# Binder edits against a Leptospirillum DUF1841 protein

The target is a DUF1841 domain-containing protein from Leptospirillum, possibly a single domain of it.

Target sequence: MNLFDRENQWRFSSIAQRKKVGPLEGEDQSIAELMDLHPELEPFWALGEGSASPQEVDGGIVNPFVHLMFHLQVQNQIEKEYPPEVKMAFLRLVEQGLSDHDALHAIIGVFADIAFRATRRAQTFDETEYVSSLSRLTVG

Starting minibinder: SREEIIEELLEDFSPILAPEQLEELREVLRAFVARSLAAGEPVTEDTIEHASNKRVVELIMGIKPR

Predicted complex (target, then binder):
Amino acid sequence: MNLFDRENQWRFSSIAQRKKVGPLEGEDQSIAELMDLHPELEPFWALGEGSASPQEVDGGIVNPFVHLMFHLQVQNQIEKEYPPEVKMAFLRLVEQGLSDHDALHAIIGVFADIAFRATRRAQTFDETEYVSSLSRLTVG
Amino acid sequence: SREEIIEELLEDFSPILAPEQLEELREVLRAFVARSLAAGEPVTEDTIEHASNKRVVELIMGIKPR
Repeated sequence: MNLFDRENQWRFSSIAQRKKVGPLEGEDQSIAELMDLHPELEPFWALGEGSASPQEVDGGIVNPFVHLMFHLQVQNQIEKEYPPEVKMAFLRLVEQGLSDHDALHAIIGVFADIAFRATRRAQTFDETEYVSSLSRLTVG
Repeated sequence: SREEIIEELLEDFSPILAPEQLEELREVLRAFVARSLAAGEPVTEDTIEHASNKRVVELIMGIKPR
């Protein structure tokens, strides 16, 4: 995963504009639907590369691009059931009482820790550790 | 040194965090190290990095610490 992928940053700005005009296709439609789940971030998508910088939202500071990228990665893993343990963890957390969104955030926490380490160390993403950590993930 | 590890992590995350968030991360990591040492727990580059990653995710997502 590349936190500074400028092509994806520009792509999100384009999707945010195009979703207002009509339906999109494939992954672009999935991204548009995810953007609609985060209406507080809507003003920032037009910033292009600026969406990857910290932004003030309702008295806090968030990073819109990085936030959406983590969601997209985990949601794609669930949809593709690869690794299958991601969907299993998602369903388990929802069964334990989390909303869909909160369950995704819990999984994002596991994914991002490993992704940050992989990027910092110039190593591949450790799928074995990811699967192991997911199997232990509970409402907490 | 532990301070050198902390500064390297701040530099690595500086493109995606605001200056105020970088300063918060610095203080969180210093507090983590102090608490871990007081508790007799291992303090390594790996434990500092994990504490950093956990806090950075919270900052990026707008999740308040417990």

Every structure and binding outcome here is a computational prediction, and none comes from an assay.

## The first and third helices

Is the E8->Y + G62->Y variant predicted to be the better binder?

Prediction: No, it is comparable, and the starting design stays as the parent sequence. In binder helix 1, Y8 packs against target R120 where E8 forms a salt bridge. In the binder's tail, Y62 reaches target G60 and V62. Binder E45 loses its salt bridge to R120 and binder I60 its backbone hydrogen bond to target N63, so gains and losses may cancel.

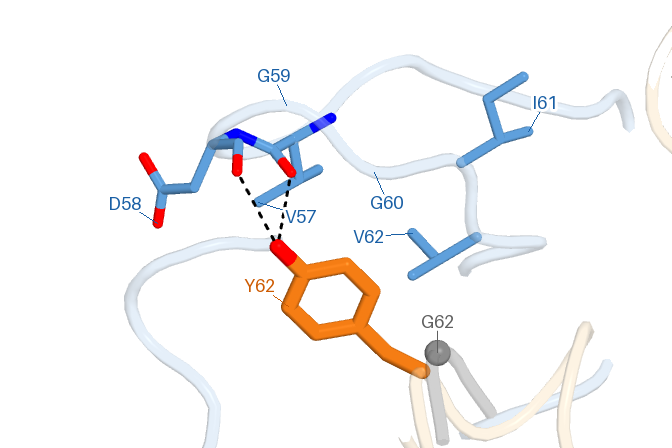
G62->Y beside target G60 and V62, with the old side chain gray, the new one orange and target residues blue. These views use one predicted model apiece and draw its polar contacts as dashes; some don't hold up in repeat predictions, and the text doesn't count them.

How does L9->E + M61->W change affinity for the target?

Prediction: It probably lowers it greatly, and no reliable bound structure emerges. Binder L9 normally rests against target R120, while M61, ending helix 3, fits among target H67, H105 and I108. A rigid tryptophan may not fit where flexible methionine does, though the new charge at position 9 could also be responsible.

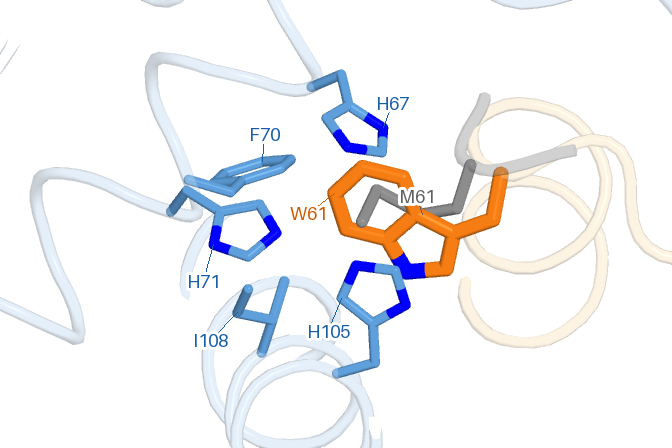
M61->W among target H67, H105 and I108.

In terms of binding, is L59->A + I60->V an improvement or a regression over the parent sequence?

Prediction: An improvement, and both edits are carried forward. In binder helix 3, position 59 only grazes the target with either side chain. V60 keeps the backbone hydrogen bond to target N63 and the packing on V66, and adds packing on N63 and F70. The shorter side chain may seat more snugly, although the two edits cannot be judged separately.

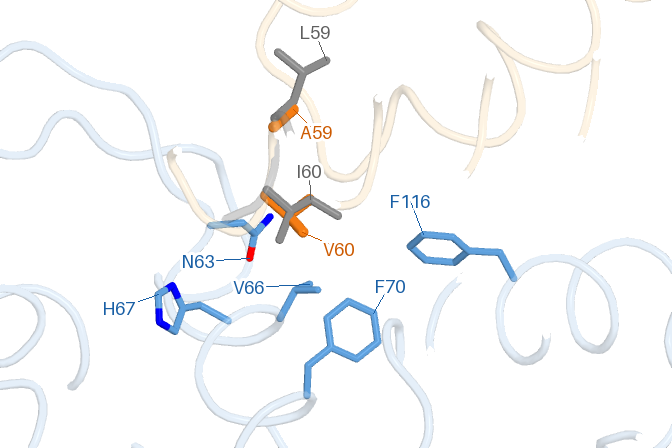
L59->A + I60->V, with target N63, V66 and F70.

Would you expect N53->Q + V56->I to destabilise the binder–target complex?

Prediction: Yes, the complex is likely destabilised. Binder N53, in helix 3, hydrogen-bonds to both the side chain and backbone of target D113 and packs on F116. Q53 loses the backbone bond and the F116 contact, and binder H50 loses its own bond to D113. I56 meets F116 just as V56 does. These longer side chains may crowd a closely fitted surface.

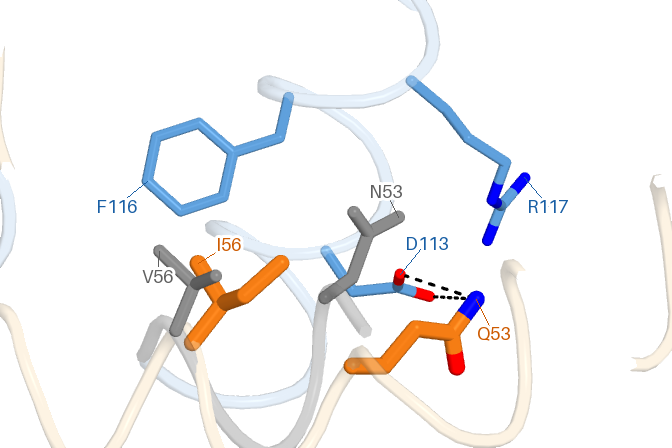
N53->Q + V56->I facing target D113, F116 and R117.

Is the L9->K + E45->L variant predicted to bind better?

Prediction: No, worse. K9 puts a positive charge on binder helix 1 close to target R120, where leucine supplies packing. In helix 3, L45 hardly reaches that arginine and cannot replace the E45 salt bridge. Both edits plausibly make the binder less welcoming to R120.

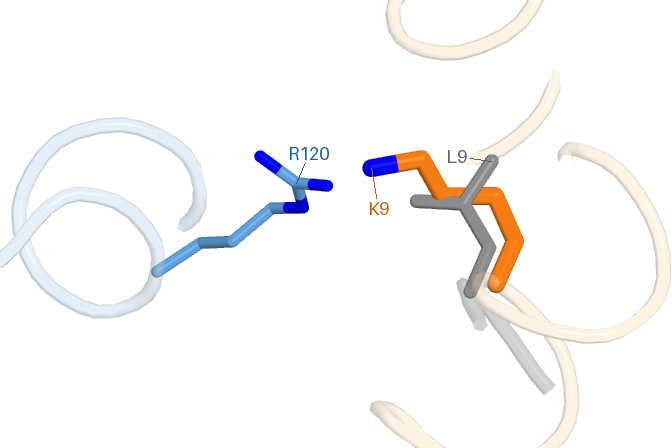
L9->K next to target R120.

## Around target I61 and N63

What does E20->L + Q21->M do to affinity?

Prediction: It probably lowers it sharply. Binder E20 and Q21, early in helix 2, both lie against target I61, but neither replacement holds a steady contact. Making residues more hydrophobic does not ensure that they pack against a hydrophobic neighbour.

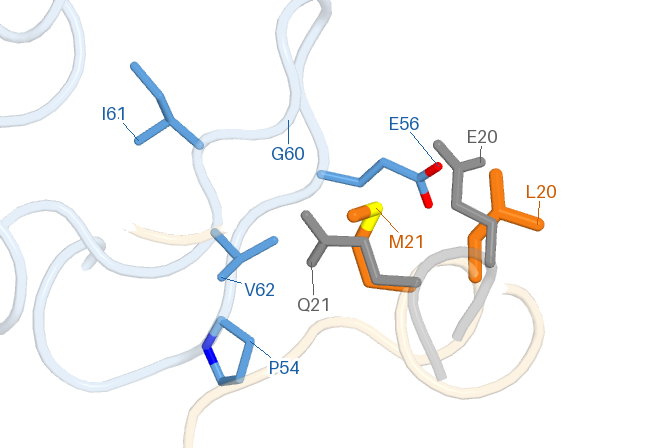
E20->L + Q21->M near target P54 and I61.

Is L17->F + A18->D an improvement or a regression in binding?

Prediction: A large regression, with no dependable placement on the target. In the loop after binder helix 1, L17 brushes target P54, and A18 nestles against P54 and I61. Aspartate would push a charge onto that nonpolar patch, while phenylalanine may distort the loop.

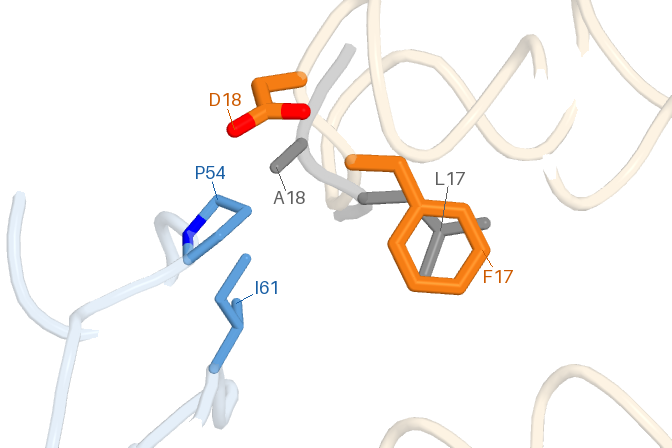
L17->F + A18->D overlaid on the parent's pose, beside target P54 and I61.

Would you expect V60->F to destabilise the complex?

Prediction: Yes, likely severely. Binder F60 still touches target N63, V66 and F70, and even adds F116. However, its backbone hydrogen bond to N63 gives way to one with target H67. The ring apparently shifts the end of helix 3, suggesting that this site has room for valine or isoleucine but little more.

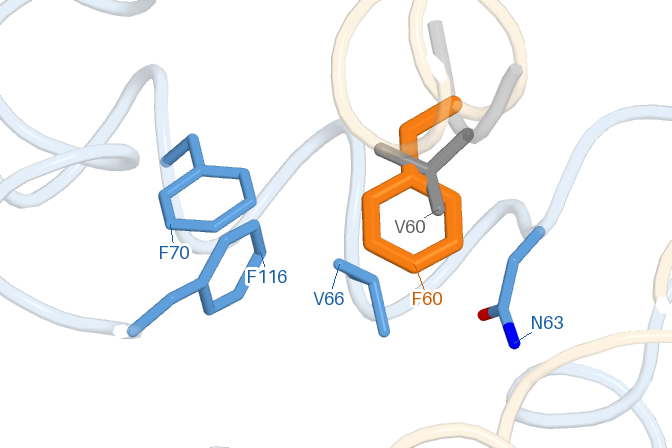
V60->F among target N63, V66, F70 and F116.

## The surface around target F116 and R120

Is the E49->Q variant predicted to be the better binder?

Prediction: No, it is comparable and is not kept. In binder helix 3, E49 forms salt bridges with target R120 and R121, whereas neutral Q49 packs on R117. These bridges seem dispensable, perhaps because other acidic binder residues remain nearby.

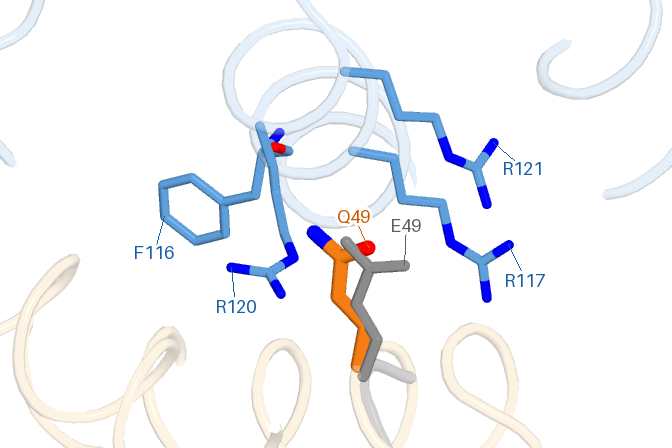
E49->Q near target R117, R120 and R121.

How does D12->K + G62->Y change affinity?

Prediction: It probably lowers it. K12, in binder helix 1, still packs on target R120 but loses the aspartate's salt bridge. Binder Y62 packs on target G60 and V62 and hydrogen-bonds to the backbone of D58. Since Y62 also appears in the earlier comparable variant, the charge reversal beside R120 is the likelier cause.

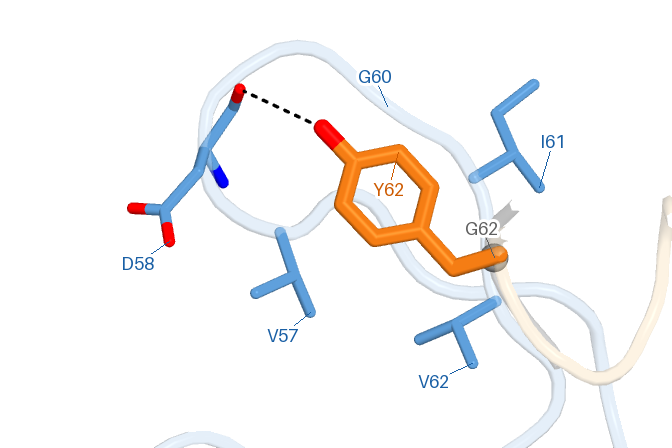
G62->Y with target D58, G60 and V62.

For binding, is F13->K + K54->L an improvement or a regression?

Prediction: An improvement, and both edits join the parent sequence. K13, in binder helix 1, packs on target F116 as F13 does; lysine's long carbon chain can lie against an aromatic ring. Position 54, in helix 3, has no lasting target contact before or after. Binder E49 gains packing on target R120 while D12 loses its salt bridge there. The contacts do not clearly explain the gain.

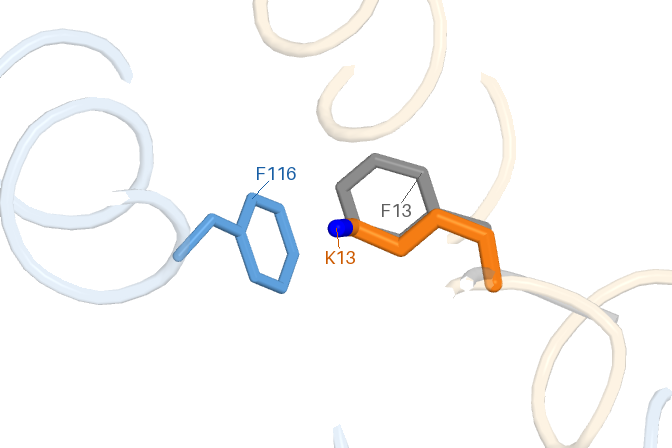
F13->K against target F116.

Would you expect I16->K to destabilise the complex?

Prediction: Yes, likely so much that no trustworthy bound structure remains. Binder I16, in the loop after helix 1, packs on target F4 and F116 and makes a backbone hydrogen bond to N63. Lysine would probably bury a charge here and lose the branched shape that fits between the rings.

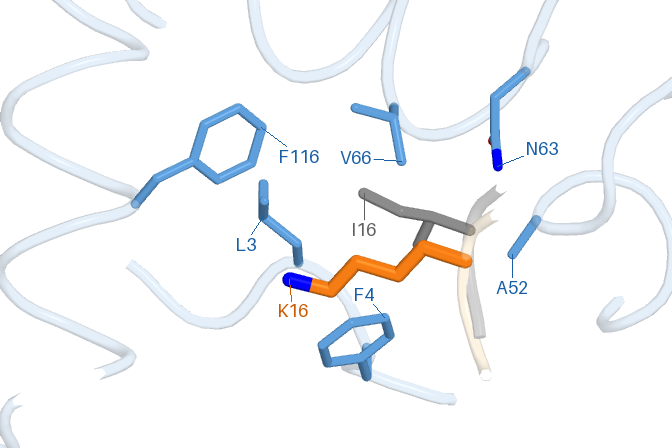
I16->K overlaid on the parent's pose, among target F4, N63 and F116.

Is the K13->E + Q21->G variant predicted to bind better?

Prediction: No, far worse, and its position on the target is uncertain. Glutamate is shorter than binder K13 and may cover target F116 poorly. Glycine removes the binder Q21 side chain that rests on target I61, and may loosen helix 2. Either edit could account for the loss.

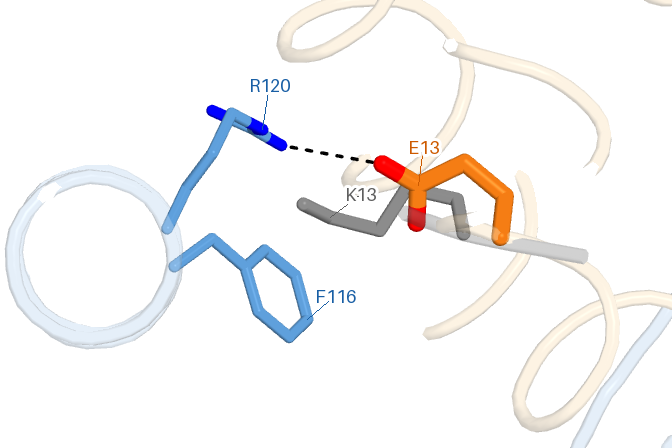
K13->E near target F116 and R120.

How does L9->K + N53->Q affect affinity?

Prediction: It probably lowers it greatly, leaving no reliable model of the complex. Each edit has already appeared in a variant predicted to bind worse. Together they may put a repelling charge by target R120 while upsetting the hydrogen bonds from binder N53 to target D113.

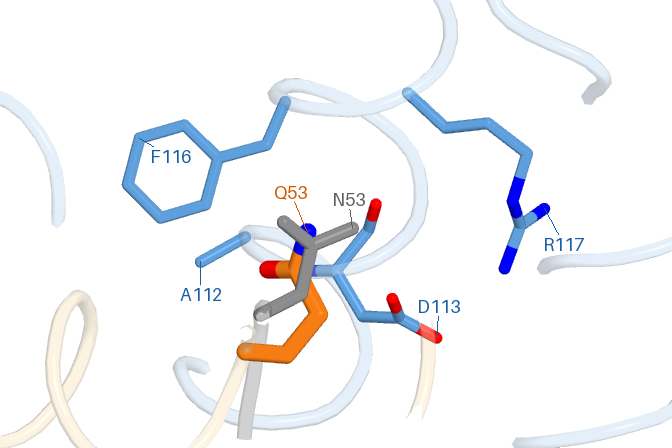
N53->Q overlaid on the parent's pose, facing target D113 and F116.

## Helix 3 and the margins of the interface

Is V57->A an improvement or a regression in binding?

Prediction: An improvement, and A57 is carried forward. In binder helix 3, V57 packs on target A112 and F116, which alanine only skims. Binder L54 now packs on target G109, although binder M61 loses its F70 contact and its backbone bond to H67. Removing bulk may let the helix settle against the small G109 and A112.

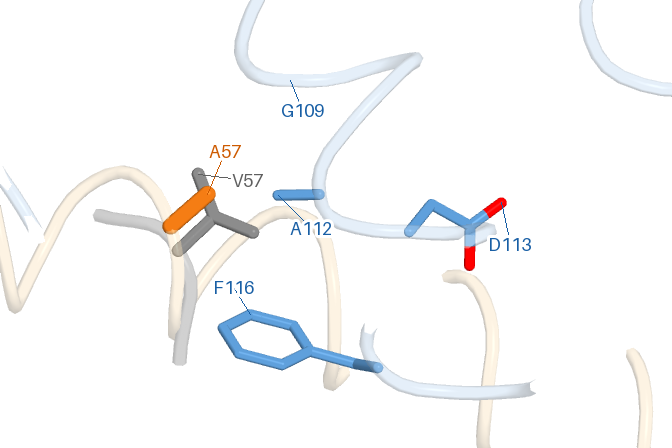
V57->A opposite target G109, A112 and F116.

Would you expect L10->V + E24->D to destabilise the complex?

Prediction: Yes, it is likely destabilised. Neither binder position steadily touches the target before or after, so the interface offers no explanation. Valine and aspartate favor helices less than leucine and glutamate do, which may weaken binder helices 1 and 2.

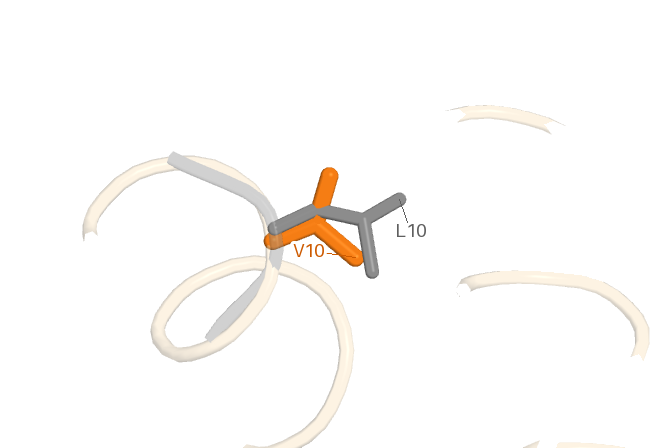
L10->V, with no target residue close enough to be drawn.

Is the H50->R + M61->T variant predicted to be the better binder?

Prediction: No, worse. In binder helix 3, R50 replaces histidine's hydrogen bond to target D113 with salt bridges to D113 and E129, but sits near the positive R117. Binder T61 keeps contact with target H67 and H105 yet falls short of I108. Repulsion or lost packing may outweigh the new bridges.

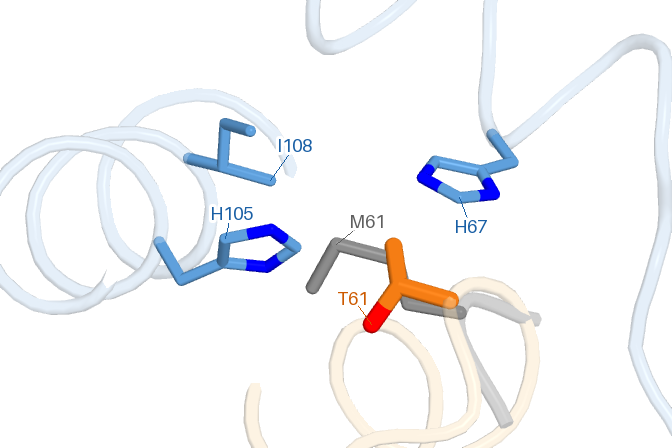
M61->T with target H67, H105 and I108.

How does L17->M change affinity?

Prediction: It probably lowers it. Either side chain in this binder loop only brushes target P54. Farther away, binder L54 loses its packing on target G109 and E49 gains contact with R117. Leucine may hold the binder's shape better, but the local contacts do not explain the result.

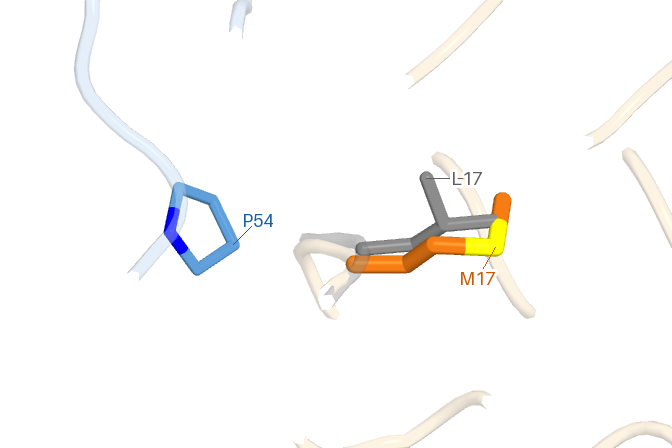
L17->M beside target P54.

In terms of binding, is E27->A an improvement or a regression?

Prediction: Neither; it performs on par, and the parent sequence stands. Position 27, in binder helix 2, makes no persistent target contact with either residue, and both suit a helix.

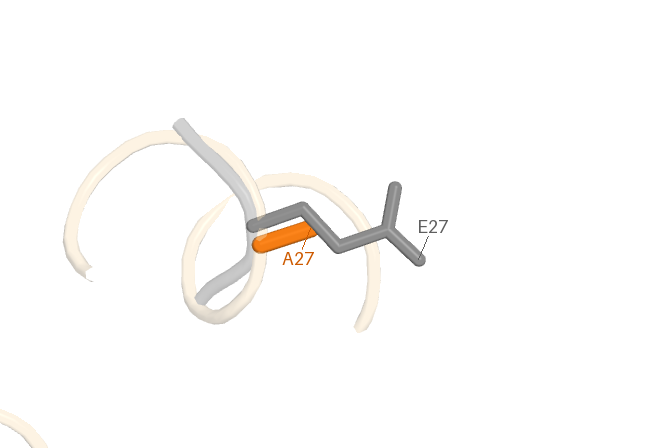
E27->A, with no target residue near enough to be shown.

## The whole interface

The best design carries F13->K + K54->L + V57->A + L59->A + I60->V and is predicted to bind far better than the starting design, with a confidently modelled interface.

Final sequence: SREEIIEELLEDKSPILAPEQLEELREVLRAFVARSLAAGEPVTEDTIEHASNLRVAEAVMGIKPR

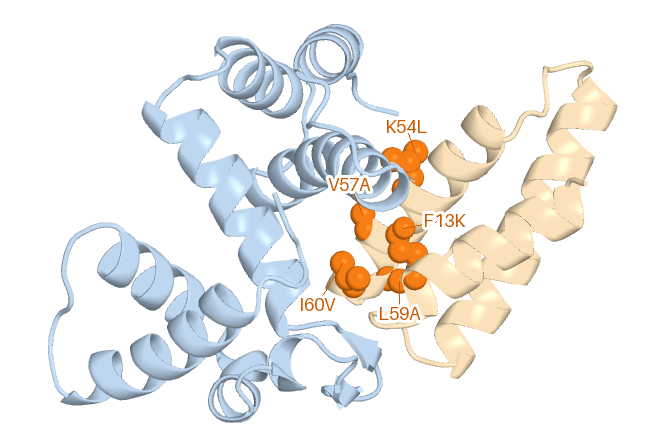
The final complex, with the target pale blue, the binder pale orange and the side chains that differ from the start as orange spheres.

## What this target wants from a binder

The predictions favor close fit over bulk along binder helix 3. They favor alanine at 57, opposite target G109 and A112, and valine at 60, against target V66 and F70 with a backbone hydrogen bond to N63. Phenylalanine at 60 is strongly disfavored. Paired edits suggest keeping flexible M61 among target H67, H105 and I108, and short, polar N53 with H50 at target D113.

In the binder's first loop, the predictions favor hydrophobic I16 against target F4 and F116, and leucine at 17. Less directly, they support small A18, with E20 and Q21, against target I61. Target F116 accepts phenylalanine or lysine at binder position 13.

Near target R120 and R121, the predictions favor an acidic binder surface with L9 for packing, although individual salt bridges can be spared. The edits to avoid are lysine at 9 or 12, charge at 16 and probably 18, and residues that may weaken the binder's helices, even away from the interface.